# Shaping a nanobody against the ribosomal silencing factor RsfS

The target is the bacterial protein RsfS: MDSKERARRCAHYAMEKKGYNIRILEIGRLSDLADFLVFVSGNSDRQVQAIAEAVRLGLKRNEGTPPLAVEGMREGRWVLIDYGDVMVHVFQQPVRDFYDLEGMWSEAAEVPSSDRRENRGEKSAGRQ

The starting binder is a 119-residue nanobody: EVQLVESGGGLVQPGGSLRLSCAASGFTFRAVAMSWVRQAPGKGLEWVATINQYGNYIDYVDSVKGRFTISRDNAKKSLYLQMNSLRAEDTAVYYCAKIILGTRDIEYRGQGTLVTVSS

In silico complex, binder last:
């Protein structure tokens, strides 16, 4: 599964727990830190935790992709899930507004989360 | 196991400079915010500076603004504190700290490195 599709799947699983203000930013041309950043908001510590867990379990169960790291889960204010090529940030909205990580990536292309379909396997027919 | 090892402390005259380093291991360094905190003799811990994992949020306690610079190198898993124009009041043990994202709360800290500013 390529990194763009992994980012779209993260957004999909976040929506299952009512994650909102979801953005996918393509940063690979701007930084070697990751290829994509996924931003998600929740309303409370419990919802942030639920969103982050839904992403983690969805990728593990359905895609076989465990994270390299999960930070901030216990507090549920700002959870980071690091997949290497994709980094997922789940925030309580006031925390997201305060840190404004998206502002540093204002030149990044945004990947629309709602236009995604599962095309990859059928159309990519044995491509690496 | 989380390990944080500070170095670069020593004796320096007022107005001098030191550069502290912190080597991190046992966790994904690029995924976390980091702080320097210090403890002067007989005092409690004082927060000095914080840098988030992307380097776009940096903040300092007022008493060190303009004199100290926090930085990080994620490839080397290292945190730094460049301390210029040192004063006697900066004398303390300096600790590198892994903090909980979105807070100043210390999750782990190292053993510290002593900075003494003295004539």

The site on RsfS combines a hydrophobic patch, including Leu33, Trp78, Met87, Tyr99 and Met104, with the charged Glu71, Arg77 and Asp82. All three of the nanobody's CDR loops reach it. Numbering is sequential along each chain and follows no antibody scheme.

Every structure and outcome here is computed, not measured. Each step mutates the incumbent, the best design so far, and is compared with it.

## Step 1: G102M

Following G102M, the complex shows essentially unchanged predicted binding. In CDR3, Gly102 makes a backbone hydrogen bond to target Arg77. Methionine trades it for packing against target Arg77, Val95 and Tyr99, apparently an even exchange. The starting design stays.

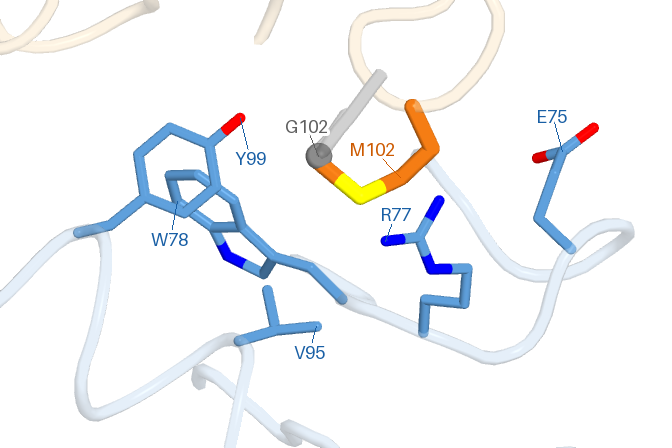
G102M beside target Arg77, Val95 and Tyr99, with the old residue gray, the new one orange and the target's residues blue. Dashes in these pictures mark polar contacts in a single prediction; the discussion ignores those that don't recur across predictions.

## Step 2: V32A, N52F and Y57F

The V32A, N52F and Y57F variant is predicted to bind more avidly, and becomes the incumbent. In CDR2, Asn52 only grazes the target, whereas Phe52 lies against its Trp78 and Tyr99. Phe57 keeps target Tyr99 but loses Phe98, and Ala32 in CDR1 lets go of target Glu71. The new aromatic packing is a plausible cause, though this step cannot separate the mutations.

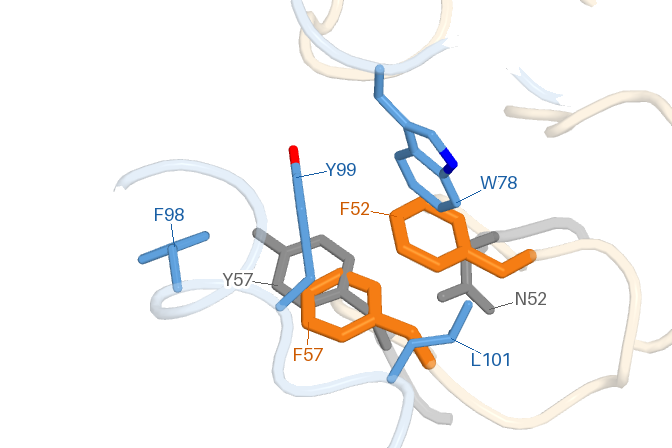
N52F and Y57F near target Trp78, Phe98 and Tyr99.

## Step 3: T28L

According to the prediction, T28L makes the binder no better or worse at holding RsfS. Thr28 in CDR1 touches target Ala69 and hydrogen-bonds to the Leu68 backbone. Leucine cannot make that bond, but may compensate by resting against target Leu68, Ala69 and Asp82. It is not kept.

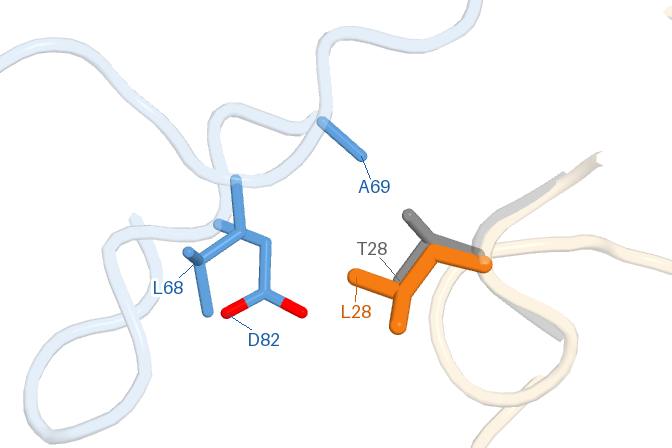
T28L beside target Leu68, Ala69 and Asp82.

## Step 4: L101M and G102A

What L101M and G102A do to predicted binding is essentially nothing, so the incumbent stands. Binder Met101 covers target Glu71 and Trp78 as leucine does. Ala102 touches target Arg77 without glycine's backbone bond, while binder Arg104 gains a hydrogen bond to target Tyr99, possibly offsetting the loss.

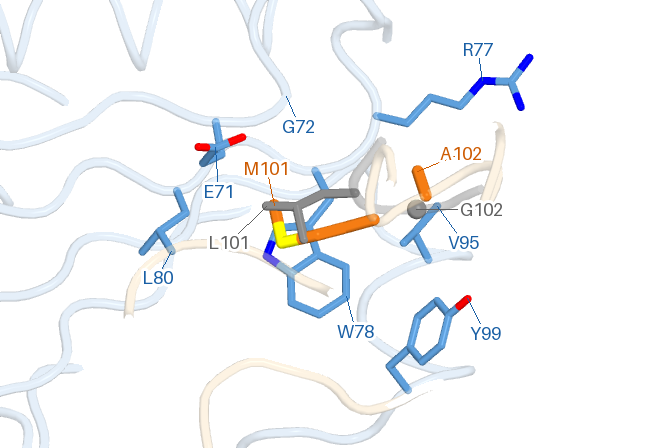
L101M and G102A near target Glu71, Arg77, Trp78 and Tyr99.

## Step 5: T28L and F57S

Following T28L and F57S, the complex shows improved predicted binding, and both are carried forward. Leu28 repeats its exchange of a hydrogen bond for packing. Ser57 only brushes target Tyr99, which Phe57 leans on. Since T28L alone is neutral, F57S is the likely contributor, although the contacts do not explain why removing the ring helps.

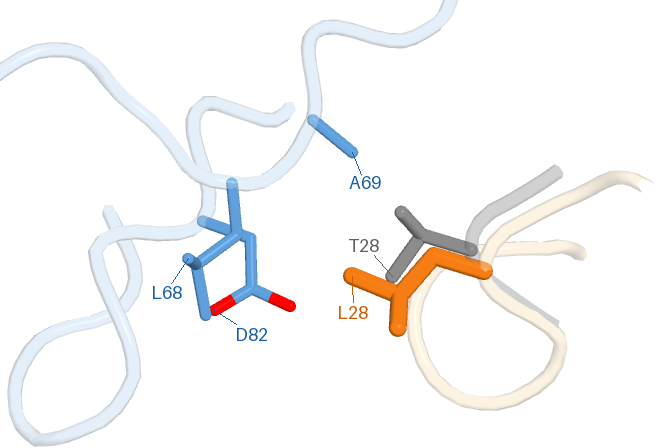
T28L with target Leu68, Ala69 and Asp82.

## Step 6: L28T

The L28T variant is expected to bind more avidly than the incumbent, and replaces it. Threonine keeps target Ala69 and gives up Leu68 and Asp82. Its earlier hydrogen bond does not reappear, so the contacts leave the gain unexplained. This design differs from the step 2 variant only by F57S, which isolates that mutation as helpful.

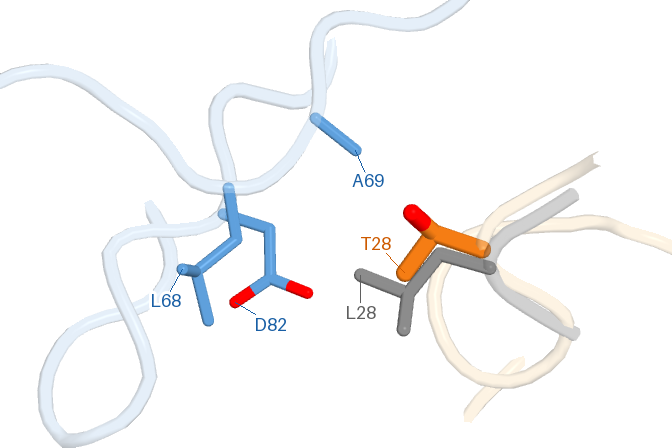
L28T beside target Leu68, Ala69 and Asp82.

## Step 7: G102A

According to the prediction, G102A makes the binder worse at holding RsfS. Alanine touches target Arg77, but the backbone hydrogen bond moves to target Tyr99. Glycine's flexibility may suit this version of the loop, though alanine is tolerated in step 4 alongside binder Met101 and Phe57. Glycine stays.

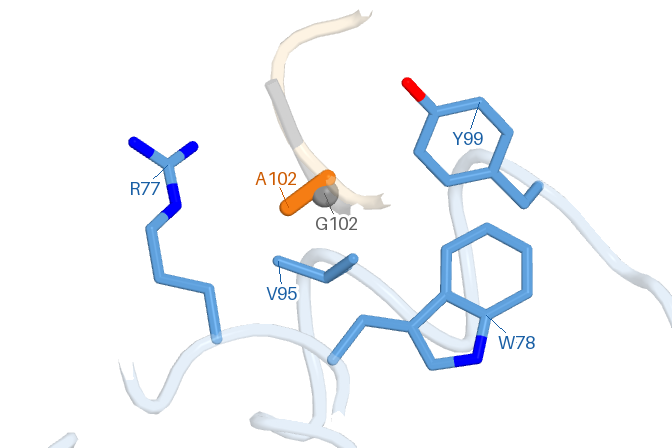
G102A near target Arg77, Trp78 and Tyr99.

## Step 8: Y54I, N56R and T103S

Together, Y54I, N56R and T103S sharply reduce predicted binding and are dropped. Tyr54 in CDR2 nestles among target Leu33, Leu37, Met87, Leu101 and Trp105 and hydrogen-bonds to His89. Isoleucine, shorter and lacking a hydroxyl, retains only Leu33 and Trp105.

Binder Arg56 adds a bond to the target's Met104 backbone, and binder position 103 hardly engages either way. The underfilled pocket is thus the main suspect, though it is not tested alone.

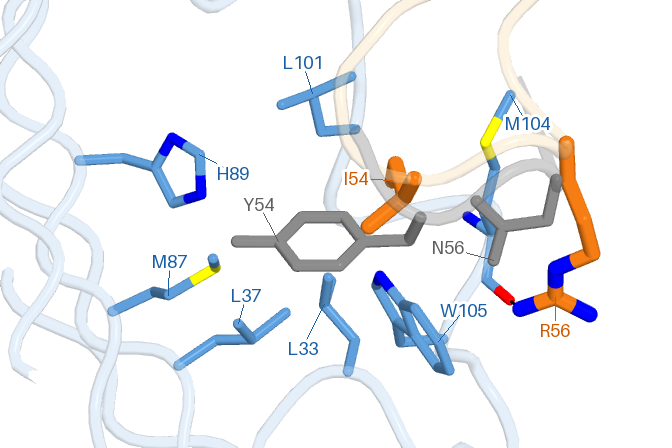
Y54I and N56R among target Leu33, His89, Met104 and Trp105.

## Step 9: F52N and G102F

Following F52N and G102F, the complex shows severely impaired predicted binding, and neither is kept. Binder Asn52 scarcely reaches target Trp78 and Tyr99. Phe102 meets both, but forfeits the backbone bond to target Arg77. A ring supplied from CDR3 seems no substitute for one in CDR2, though either mutation could be responsible.

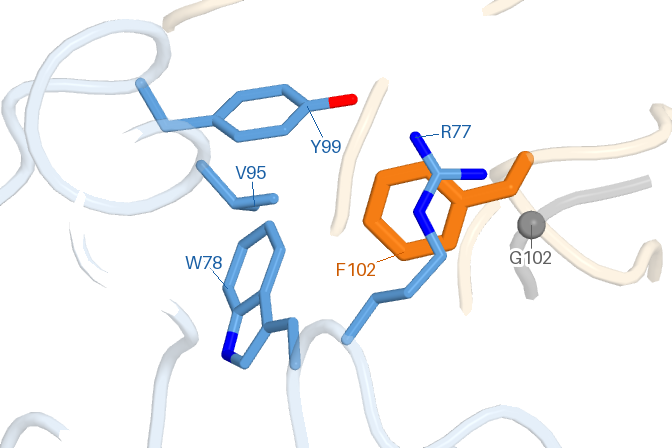
G102F near target Arg77, Trp78 and Tyr99, with the old binder laid onto the new pose.

## Step 10: Y54H and L101I

The Y54H and L101I variant is predicted to bind far less avidly than the incumbent, which stays. Binder His54 preserves the hydrogen bond to target His89 but loses packing against it and Met87. Binder Ile101 still meets target Glu71 and Trp78. The pocket may need tyrosine's larger, less polar ring, although isoleucine's branching could also disturb CDR3.

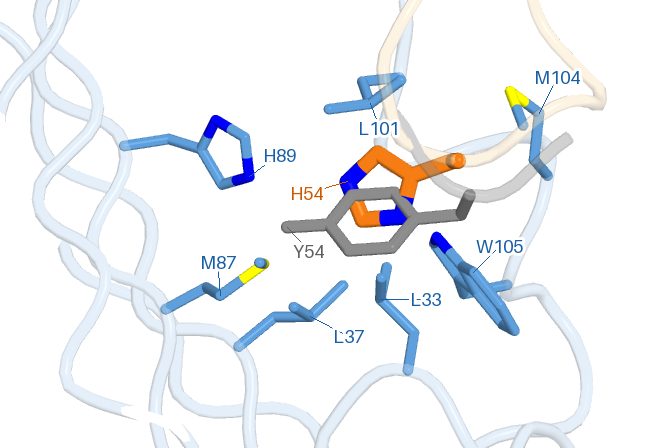
Y54H among target Leu33, Leu37, Met87, His89 and Trp105.

## Step 11: A31S

According to the prediction, A31S leaves the binder about as good at holding RsfS. Ala31 in CDR1 only skims the surface, while serine hydrogen-bonds to target Asp82. That bond may merely repay the cost of taking polar groups out of water. Alanine remains.

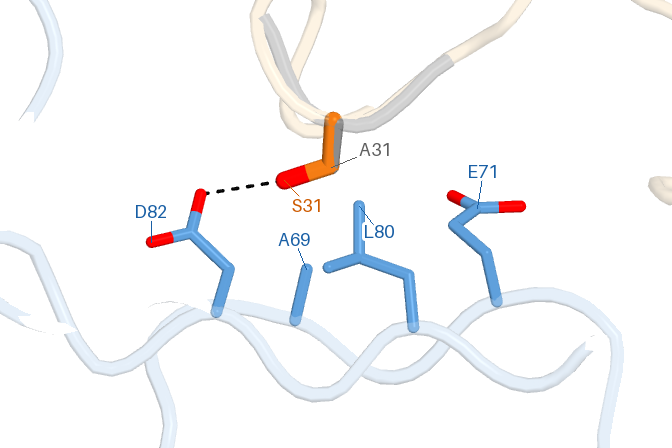
A31S near target Ala69, Glu71, Leu80 and Asp82.

## Step 12: R30K, N56V and E107N

What R30K, N56V and E107N do to predicted binding is reduce it greatly, so all are discarded. Arg30 in CDR1 forms a salt bridge with target Asp82 and hydrogen-bonds to the backbone of target Leu33 and Gly84. Lysine keeps the charge but loses this network, probably because it lacks arginine's broad array of hydrogen-bond donors.

Binder Val56 also loses target Trp105, so the blame may be shared. Asn107 removes a binder negative charge near target Glu71, but any benefit is hidden.

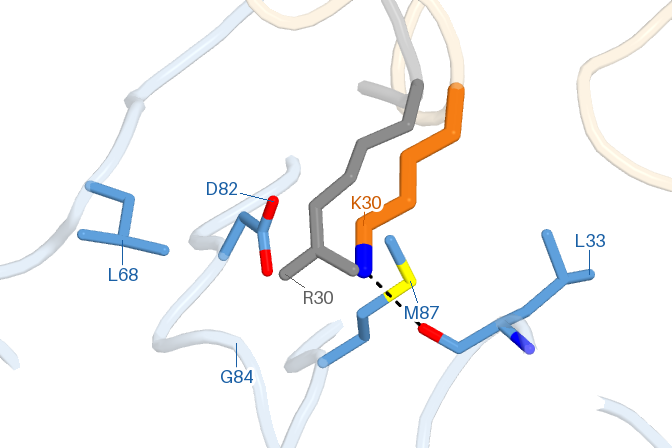
R30K beside target Leu33, Asp82 and Gly84.

## Step 13: R30E, Q53D and Y54V

Following R30E, Q53D and Y54V, predicted binding is heavily impaired, and the incumbent holds. The variant cannot be placed reliably on RsfS, so its contacts are unknown. It removes binder Arg30 and Tyr54, along with Gln53, which rests on target Leu80. Repulsion near target Asp82 and an emptier pocket are plausible causes.

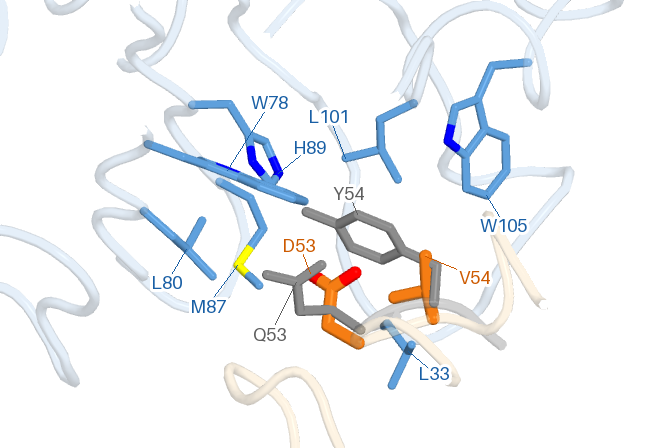
Y54V and Q53D near target Trp78, Leu80 and His89, with the variant laid onto the earlier design's pose.

## Step 14: R30Y, K98T and G102A

The R30Y, K98T and G102A variant is expected to bind much less avidly and is set aside. Again, no trustworthy arrangement emerges. In the incumbent, Arg30 and Lys98 form salt bridges with target Asp82 and Glu71, respectively. Losing those charges may compound the cost of G102A seen in step 7.

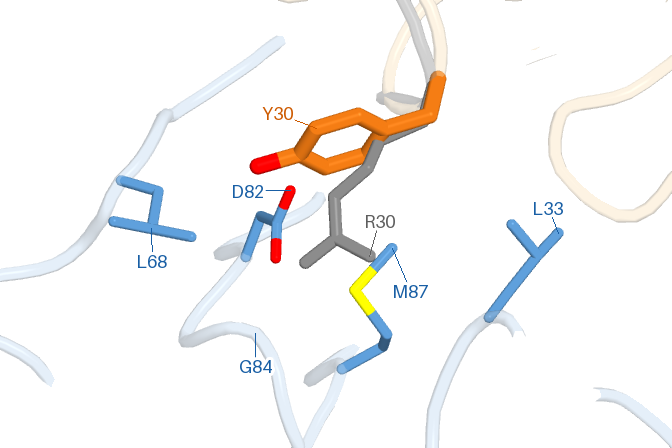
R30Y near target Leu33, Asp82 and Gly84, with the variant laid onto the earlier design's pose.

## Step 15: A31L

According to the prediction, A31L makes the binder neither better nor worse at holding RsfS. Leucine reaches much further than alanine, lying across target strand residues including Ala69, Leu80 and Met87. Meanwhile binder Arg30 loses its bond to target Gly84, which may cancel the gain. The incumbent is unchanged.

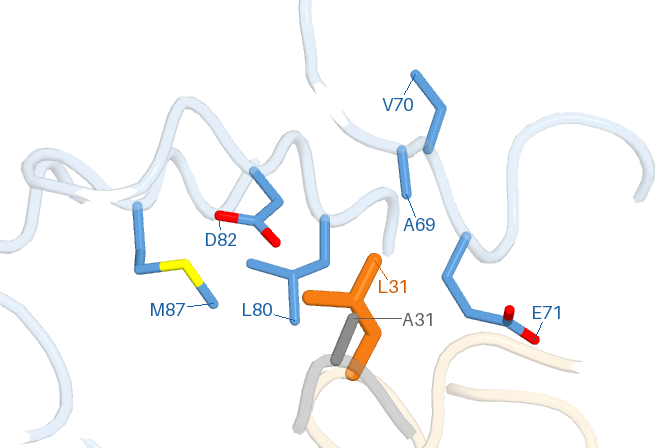
A31L with target Ala69, Glu71, Leu80, Asp82 and Met87.

## Step 16: I100K

I100K does essentially nothing to predicted binding and is not adopted. At this CDR3 position, both side chains lie against target Glu75. Lysine forms no salt bridge with it, a reminder that neighbouring opposite charges need not pair.

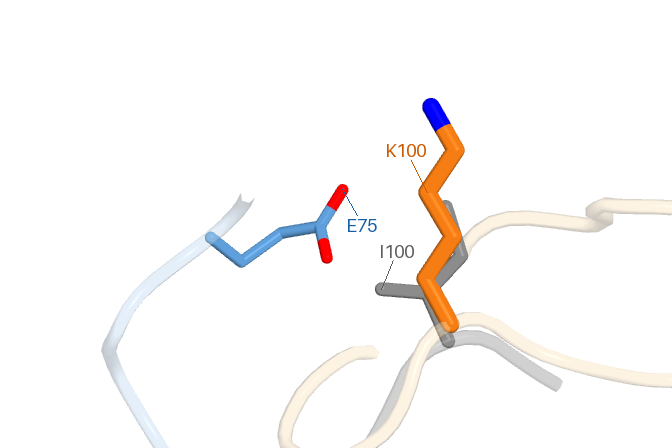
I100K beside target Glu75.

## Step 17: G102M

Following G102M, the complex shows greatly impaired predicted binding, so glycine stays. Methionine again gives up the backbone bond to target Arg77, and now contacts Trp78 as well as Arg77, Val95 and Tyr99. Binder Arg30 also loses its bonds to the target backbone.

The same mutation is neutral in step 1. One possible reason for the difference is that binder Phe52 now occupies target Trp78 and Tyr99, so extra bulk there shifts the whole interface.

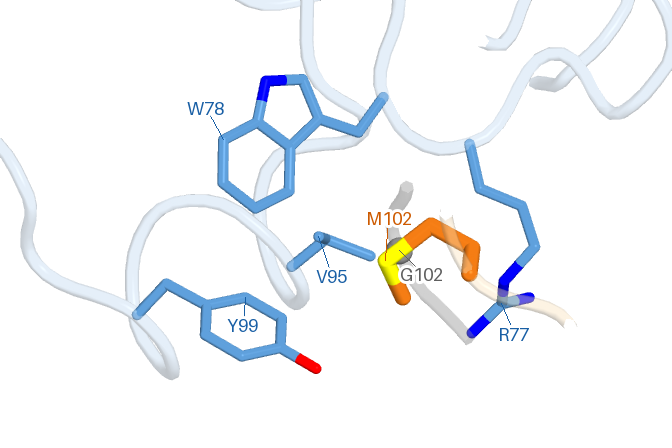
G102M among target Arg77, Trp78, Val95 and Tyr99.

## What RsfS wants from a binder

The best design overall comes from step 6. It carries V32A, N52F and Y57S and is predicted to bind far better than the start, with a confidently modelled interface.

Its sequence is: EVQLVESGGGLVQPGGSLRLSCAASGFTFRAAAMSWVRQAPGKGLEWVATIFQYGNSIDYVDSVKGRFTISRDNAKKSLYLQMNSLRAEDTAVYYCAKIILGTRDIEYRGQGTLVTVSS

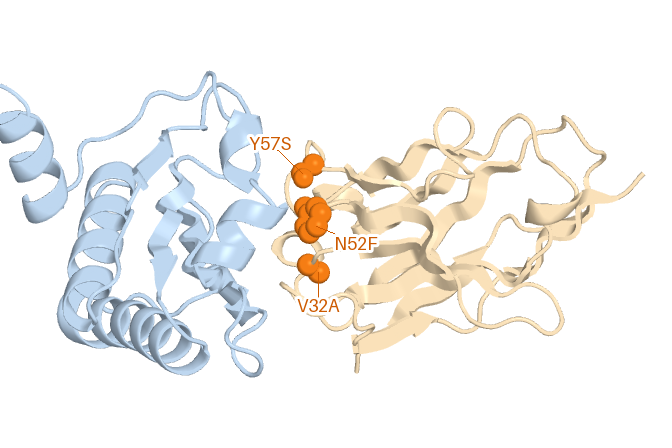
The whole final complex, with RsfS pale blue, the binder pale orange and side chains that differ from the start as orange spheres.

The predictions favor an aromatic core in CDR2, with Tyr54 filling the hydrophobic pocket around target His89 and Phe52 against target Trp78 and Tyr99. They also favor positive partners for the target's acids: binder Arg30 for Asp82 and the nearby backbone, and binder Lys98 for Glu71. These preferences rest on contacts and combined mutations, so each residue's share is uncertain.

More direct comparisons favor serine over phenylalanine at binder position 57 and, in that setting, threonine at 28 and glycine at 102. Binder positions 31 and 100 tolerate the substitutions tried without gaining from them.

The predictions argue against shrinking the binder's rings at 52 and 54, replacing Arg30 even with lysine, or adding a bulky side chain at 102 once Phe52 is present.